User: The target is a blue (type 1) copper domain-containing protein from Verrucomicrobiota, possibly just one domain of it.

Target sequence: MKKLAAITALAVFATFASAQDAEVAAIELKPHASNPLGYDKTDLSVKAGQKVKLTLNNTGSIAPQPHNFILIKPGKDQAVGAQANAMMTDPQAMAKSYIPDASKEDIIANTKLVMPNATETIEFTAPAEAGDYPFMCTFPGHWLLMKGVMHVTK

Starting binder, a 64-residue minibinder: SREEMRFLIRPFESYKEIAMKIIRDYENADDDDVDDEDIKTYYQLKEMIEEIEKMIARFRKALQ

Predicted complex (target, then binder):
């Protein structure tokens, strides 16, 4: 019988929800409303080692496109972007969510490919080392404009 | 696959249309309003459009 868990869970749920909200960086990214090849935010801020709950909400664009979110080690964005463009001719690119296999060592966190009018949430731990971490969309060509920086501070 | 090729034509066409508008905006901007990174992006967009046109043509031919 699990009836006790419902009442106890409500009180415990309120406590867990409060503690969760205080410690987790909640971030929502959308396509820019008037620039279909951009994110609505290009500068994100988190603390080193912080838990991050990132939602890519692929709605609201005037020209809907598939998108993803890829968080990258500092200095690796140009190489990852070039590999992303090369996936245009890869017959398995869709199954890989347009995430280049050759770039995986440089990727800290990623969504899958989020189709137009879909949403995806990922959870990850922000890097322990403070610094500026590039992020981008790796659908071919998008990284040229659909990119930003996650600022990780102590 | 053929289903993936059919799906991809529209996103690639849409990218091309959007990128061409951005290229025109760069061409119309004052020189003082664009930096070296903007210039790099401008040429990368032009190259990307050429590659996309080739890919769309290949997809359309394969689907005939």
């Amino acid at each position: 019988m699990k009836k006790l868990a419902a009442i106890t869970a409500l009180a415990v749920f309120a406590t867990f929800a409060s503690a969760q909200d205080a410690e987790v960086a909640a971030i929502e990214l959308k396509p820019h409303a008037s620039n279909p090849l951009g994110y609505d935010k290009t500068d994100l801020s988190v603390k080193a080692g912080q838990k991050v709950k990132l939602t890519l909400n692929n709605t609201g664009s005037i020209a809907p496109q598939p998108h993803n979110f890829i968080l990258i080690k500092p200095g690796k964005d140009q190489a990852v972007g070039a590999q992303a463009n090369a996936m245009m001719t890869d017959p398995q690119a869709m199954a890989k969510s347009y995430i280049p296999d050759a770039s995986k060592e440089d990727i800290i966190a990623n969504t899958k490919l989020v189709m137009p009018n879909a949403t995806e949430t990922i959870e990850f731990t922000a890097p322990a080392e403070a610094g500026d971490y590039p992020f981008m969309c790796t659908f071919p060509g998008h990284w040229l404009l659909m990119k930003g920086v996650m600022h990780v501070t102590k | 696959s053929r289903e993936e090729m059919r799906f991809l034509i529209r996103p690639f066409e849409s990218y091309k249309e959007i990128a061409m508008k951005i290229i025109r905006d760069y061409e119309n901007a004052d020189d003082d309003d664009v930096d070296d990174e903007d210039i790099k992006t401008y040429y990368q967009l032009k190259e990307m459009i050429e590659e996309i046109e080739k890919m769309i043509a290949r997809f359309r031919k394969a689907l005939q």

How does the binder sit?

Expert: It lays two helices against the target. From helix 1, F7, L8, P11 and F12 cover a largely hydrophobic patch made of the target's P66, M88, M94, M115, F139 and P140, while Y15, I18 and I22 continue past its L37 toward L145. From helix 2, M48 rests among the target's N85, M88, P140 and G141, and Q44 and L45 lie against its L144. All structures and outcomes here are computed, with no laboratory measurement behind them.

User: With that design as the baseline, what does the binder swap M48H do?

Expert: It is predicted to destabilize the complex severely. Methionine fits against the target's N85, M88, P140 and G141, whereas the histidine candidate has no reliable pose from which to read contacts. A rigid, polar ring may be a poor substitute for a flexible, oily chain here.

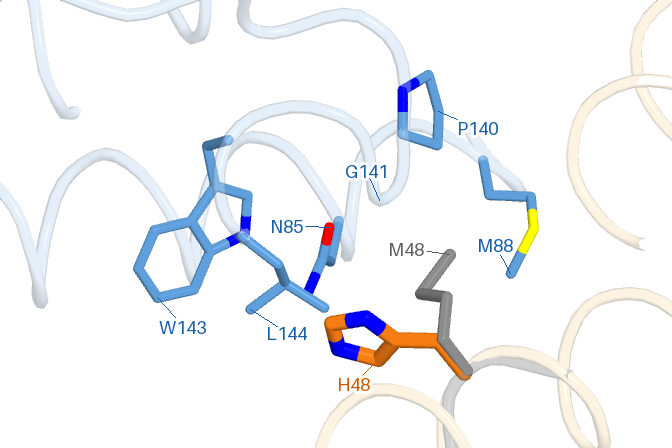
M48H laid onto the earlier design's pose, with the old side chain gray, the new one orange and target residues, including N85, M88, P140 and G141, blue. Dashes in these pictures mark polar contacts in a single prediction; only those that persist from model to model count as bonds in the text.

User: What about P11Q, in helix 1?

Expert: This swap is predicted to stabilize the complex, and it enters the baseline. Like proline, glutamine lies against the target's P66 and F139 and forms a backbone hydrogen bond to Q65, while the binder's I18 loses touch with A63. The contacts don't explain the gain. Proline tends to strain a helix, so replacing it may help.

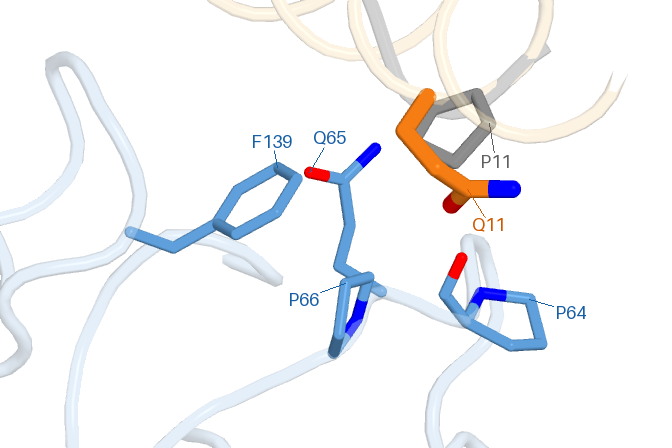
P11Q beside the target's Q65, P66 and F139.

User: Suppose Y15F, K40R and I52Q come together.

Expert: The complex is predicted to be about as stable as before, so none is kept. F15 retains tyrosine's packing on the target's L37, G141 and H142 but lacks the hydroxyl that bonds to the G141 backbone. R40, like lysine, only grazes Q78. Position 52 trades a faint touch on M88 for a hydrogen bond to the P140 backbone. With other contacts coming and going too, gains and losses may cancel.

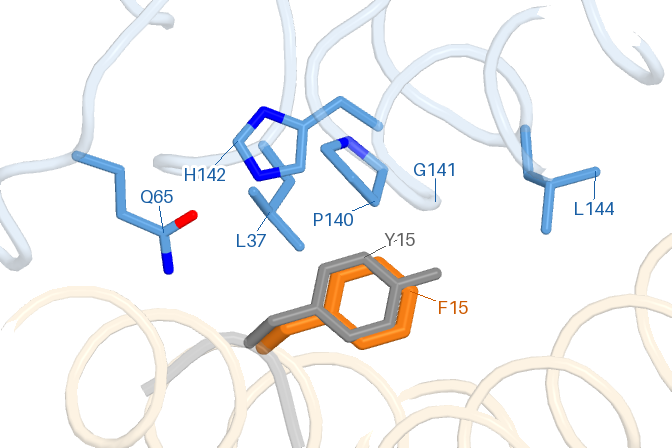
Y15F near the target's L37, G141 and H142.

User: How does a candidate with E4D, L8F and K40W fare?

Expert: The prediction is a much less stable complex. The shorter D4 gives up the target's M94, and F8 meets M88 instead of M94 and F139. W40 gains packing on W143 and L144, where lysine only brushed Q78. Disturbing helix 1 around M94 may outweigh that gain, but no single swap can be blamed.

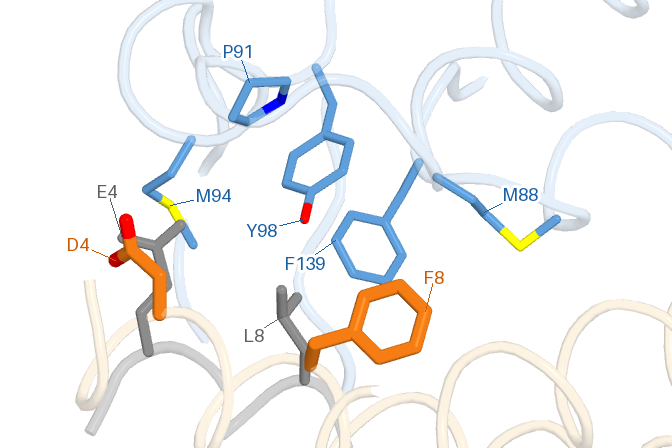
L8F and E4D with the target's M88, M94 and F139.

User: And F7L alone?

Expert: F7L is predicted to destabilize the complex greatly. Phenylalanine spans the target's P66, M94 and M115, but with leucine the binder shifts and position 7 lands on M88. The binder's E4 and L8 also lose M94, and F12 loses F139. The broad ring appears to anchor this end of the helix in a way that a smaller hydrophobic group cannot.

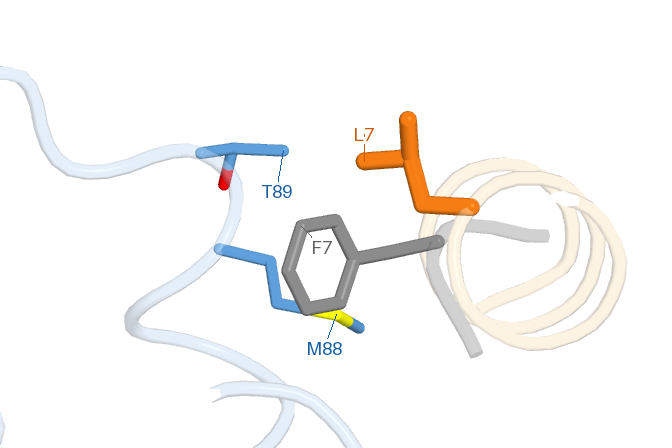
F7L near the target's M88 and T89, with the old binder laid onto the new pose.

User: What happens with Y15F, I22V and K40R?

Expert: Together they are predicted to stabilize the complex, and all three join the baseline. F15 again keeps the ring packing without the hydrogen bond. V22 settles on the target's L145, which isoleucine only skimmed, and R40 now rests on Q78. The binder's Q44 gains a hydrogen bond to Q78, though L8 loses M94. The earlier candidate with Y15F and K40R had I52Q instead of I22V, so either valine helps this combination or Q52 held the other back.

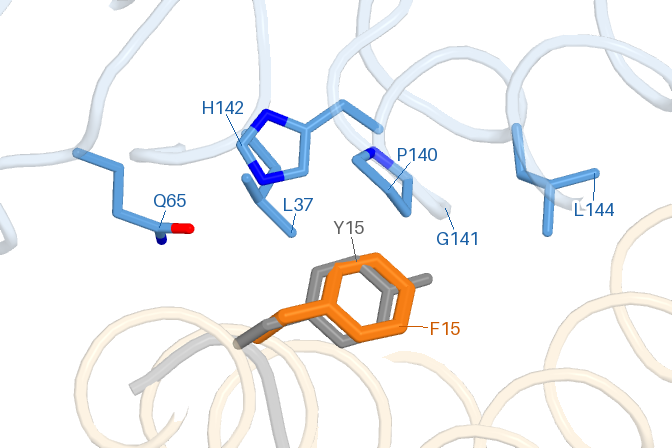
Y15F with the target's L37, G141 and H142 around it.

User: What does M48Q do to that baseline?

Expert: It is predicted to destabilize the complex. Glutamine forms a hydrogen bond to the target's N85 and contacts G141 and L144, but gives up methionine's packing on M88 and P140. Although similar in length, a polar chain seems unable to make up for that hydrophobic contact.

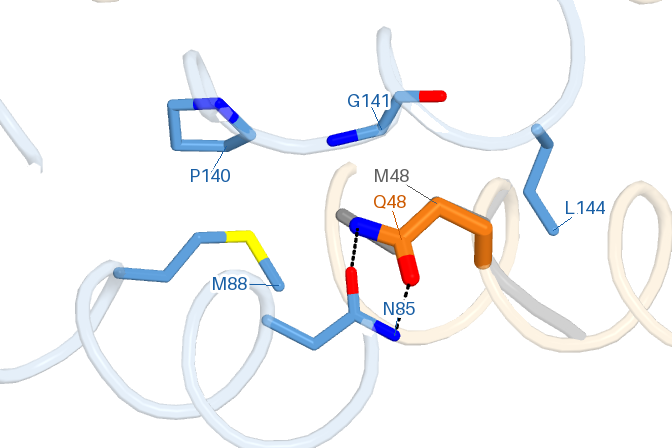
M48Q among the target's N85, M88, P140, G141 and L144.

User: Does K21R make a difference?

Expert: Predicted stability is essentially unchanged, and K21 stays. Neither side chain makes lasting contact with the target, so exchanging one positive charge for another probably has little to act on.

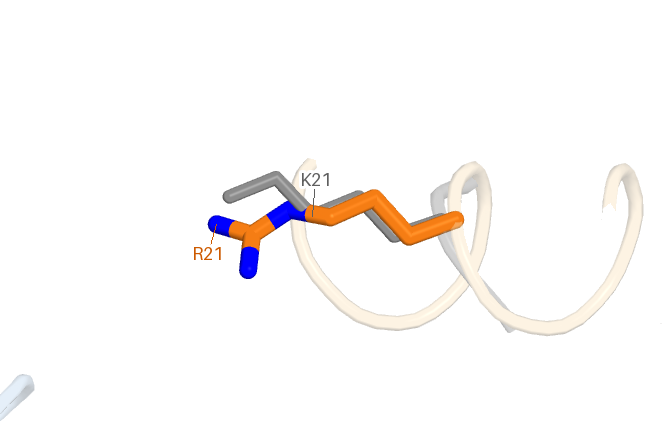
K21R, with no target residue close enough to be drawn.

User: How about L8T?

Expert: It has little predicted effect on stability and isn't adopted. Leucine lies against the target's F139, while the smaller, more polar threonine just brushes M94 and Y98. The binder's S14 also loses its hydrogen bond to Q65. Neither lost contact looks essential.

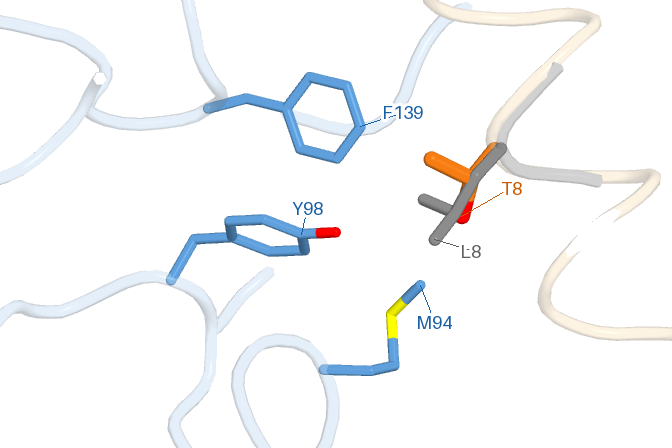
L8T beside the target's M94, Y98 and F139.

User: On helix 2, what comes of L45W?

Expert: A large destabilization of the complex is predicted. Tryptophan touches the target's L144 and L145 just as leucine does, but the binder's V22 loses L145, R40 loses Q78, and E37 loses its salt bridge with K147. The bulky ring may prop the neighboring residues away from the surface.

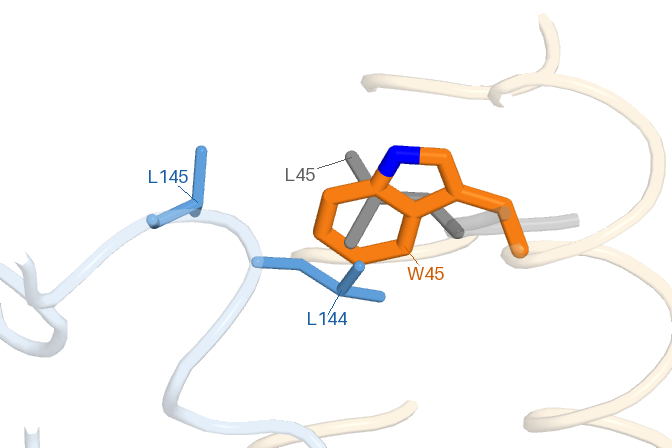
L45W against the target's L144 and L145.

User: Take F15R, V22M and Q44V together.

Expert: That candidate is predicted to destabilize the complex sharply. In place of phenylalanine's ring packing, R15 forms hydrogen bonds to the target's Q65, H142 and L37 backbone, and leaves G141. M22 moves from L145 to N35 and L37. V44 touches L144 and L145 but cannot hydrogen-bond to Q78. Farther along, the binder's F12 loses M88 and F139, and E4 loses M94. The new polar bonds apparently don't repay the lost packing, though each swap's share is unknown.

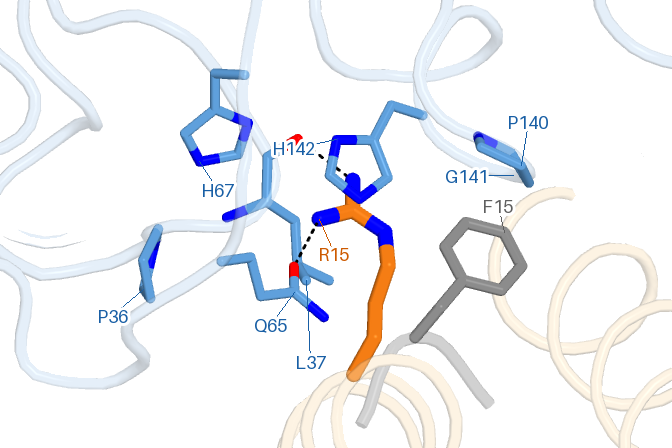
F15R near the target's L37, Q65, G141 and H142.

User: What is the outcome for E37Q?

Expert: The complex is predicted to be neither stabilized nor destabilized, so the baseline stands. Glutamate pairs with the target's K147, and neutral glutamine only grazes it. The salt bridge may be worth little because water competes for both charges.

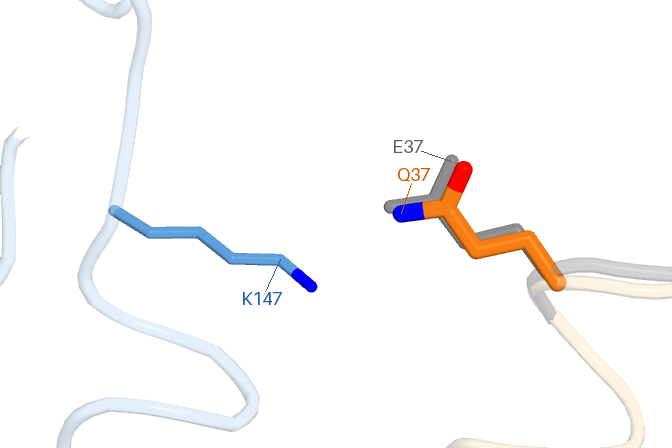
E37Q beside the target's K147.

User: And E37D?

Expert: Predicted stability holds about level, and E37 remains. Aspartate keeps the charge but is shorter, and it makes no steady contact with the target. This is further evidence that the K147 salt bridge is dispensable.

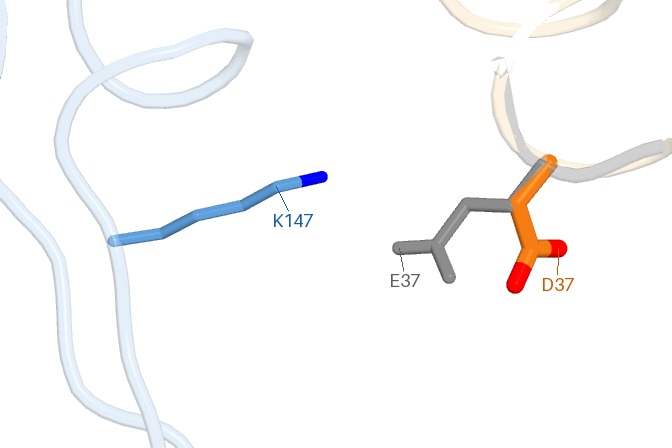
E37D with the target's K147.

User: What does V22A do?

Expert: It leaves predicted stability much the same and isn't carried forward. Alanine still reaches the target's L145, so a small nonpolar side chain seems sufficient and valine's branches add little.

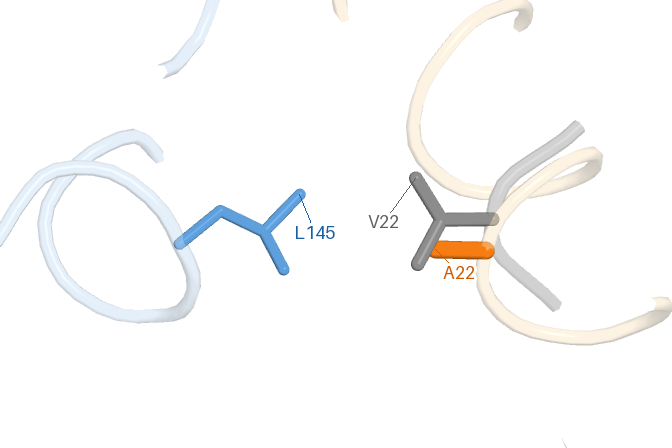
V22A next to the target's L145.

User: How does L45Y turn out?

Expert: It is predicted to destabilize the complex substantially. Tyrosine keeps leucine's contacts with the target's L144 and L145, while the binder's R40 loses Q78 and L8 regains M94. Those changes hardly explain so large a drop. As with tryptophan, a big flat ring may fit this site poorly.

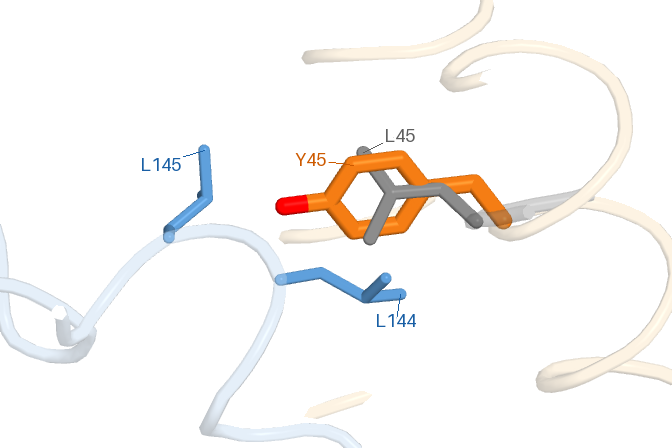
L45Y beside the target's L144 and L145.

User: What about R40L?

Expert: No real change in stability is predicted, and the baseline keeps R40. Arginine lies on the target's Q78, which leucine scarcely reaches. Neither the charge nor that contact appears necessary, so their loss probably isn't what hurts the L45 candidates.

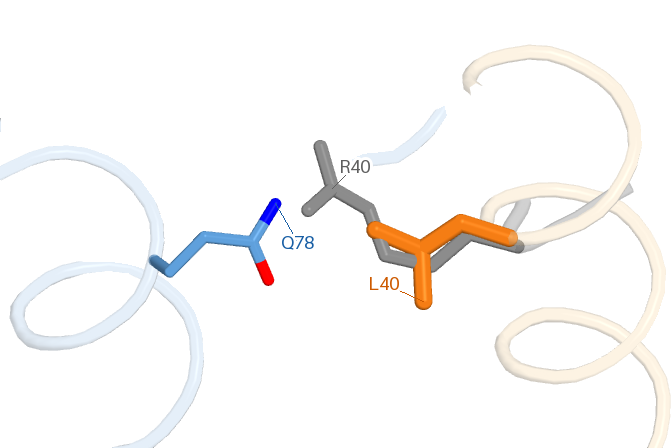
R40L near the target's Q78.

User: And if the swap is L45A?

Expert: The complex is predicted to be strongly destabilized. Alanine loses the target's L145 and only skims L144, although the binder's Q44 picks up W143. With both larger rings and a smaller group faring badly, the site seems to need leucine's intermediate size and shape.

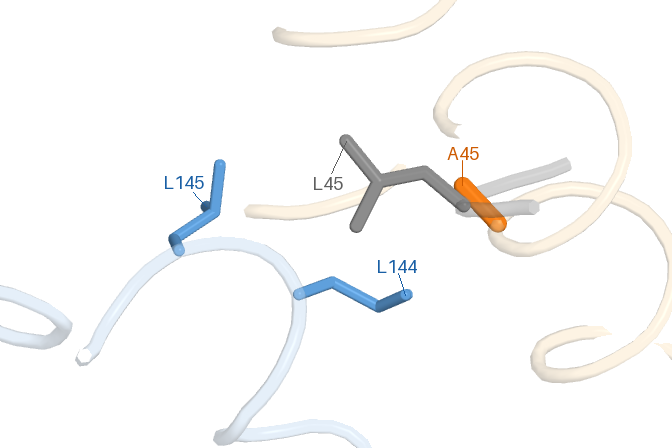
L45A with the target's L144 and L145.

User: What does M48S do?

Expert: Serine is predicted to destabilize the complex heavily. It loses the target's M88 and P140 and makes only faint contact with N85, G141 and L144. The binder's I52 moves onto M88, and R40 leaves Q78. A short, polar group probably leaves methionine's space unfilled, which fits histidine and glutamine also being poor replacements.

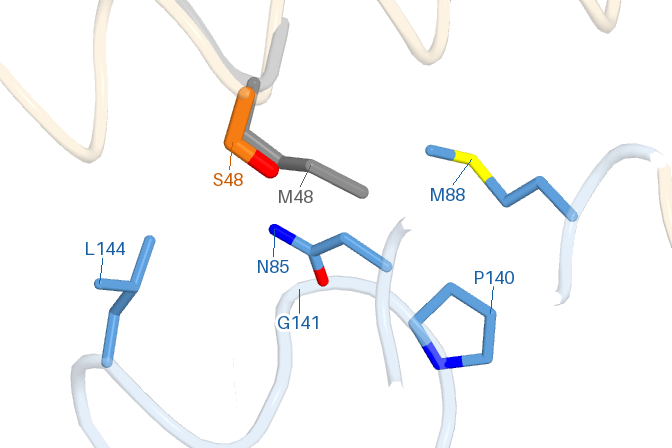
M48S among the target's N85, M88, P140, G141 and L144.

User: Which design comes out best overall?

Expert: The one carrying P11Q, Y15F, I22V and K40R. It is predicted to form a far more stable complex than the starting design, with a confidently modelled interface.

Its sequence is: SREEMRFLIRQFESFKEIAMKVIRDYENADDDDVDDEDIRTYYQLKEMIEEIEKMIARFRKALQ

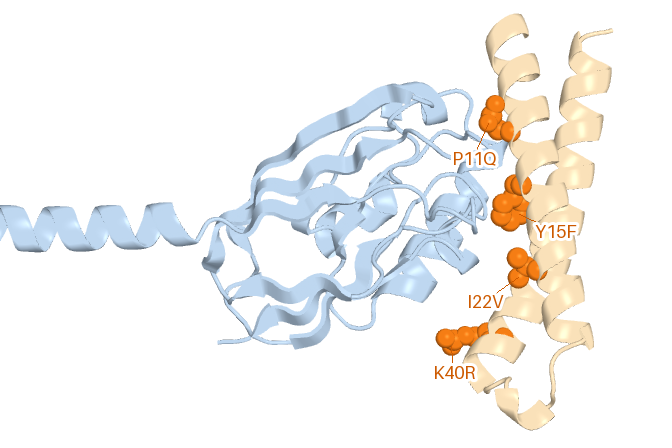
The whole final complex, with the target pale blue, the binder pale orange and the side chains that differ from the start as orange spheres.

User: So what does this target want from a binder?

Expert: The predictions favor closely fitted hydrophobic side chains, most clearly at three binder positions. Position 7 needs an aromatic ring across the target's P66, M94 and M115, and leucine is no substitute. Position 45 needs a medium-sized aliphatic chain, leucine, against L144 and L145. Position 48 needs a long, flexible, nonpolar chain, methionine, reaching M88 and P140.

Around those, the predictions favor glutamine over proline at 11 and accept a small nonpolar residue at 22. The best design also keeps F12 on the target's M88, F139 and P140, F15 on L37, G141 and H142, and Q44 bonded to Q78, though no single swap tests these. Binder positions 8, 21, 37 and 40 tolerate the single swaps tried.

Avoid shrinking F7, making position 45 much larger or smaller, or putting a polar group at 48. On this surface, a new hydrogen bond is predicted to be a poor trade for well-fitted hydrophobic packing.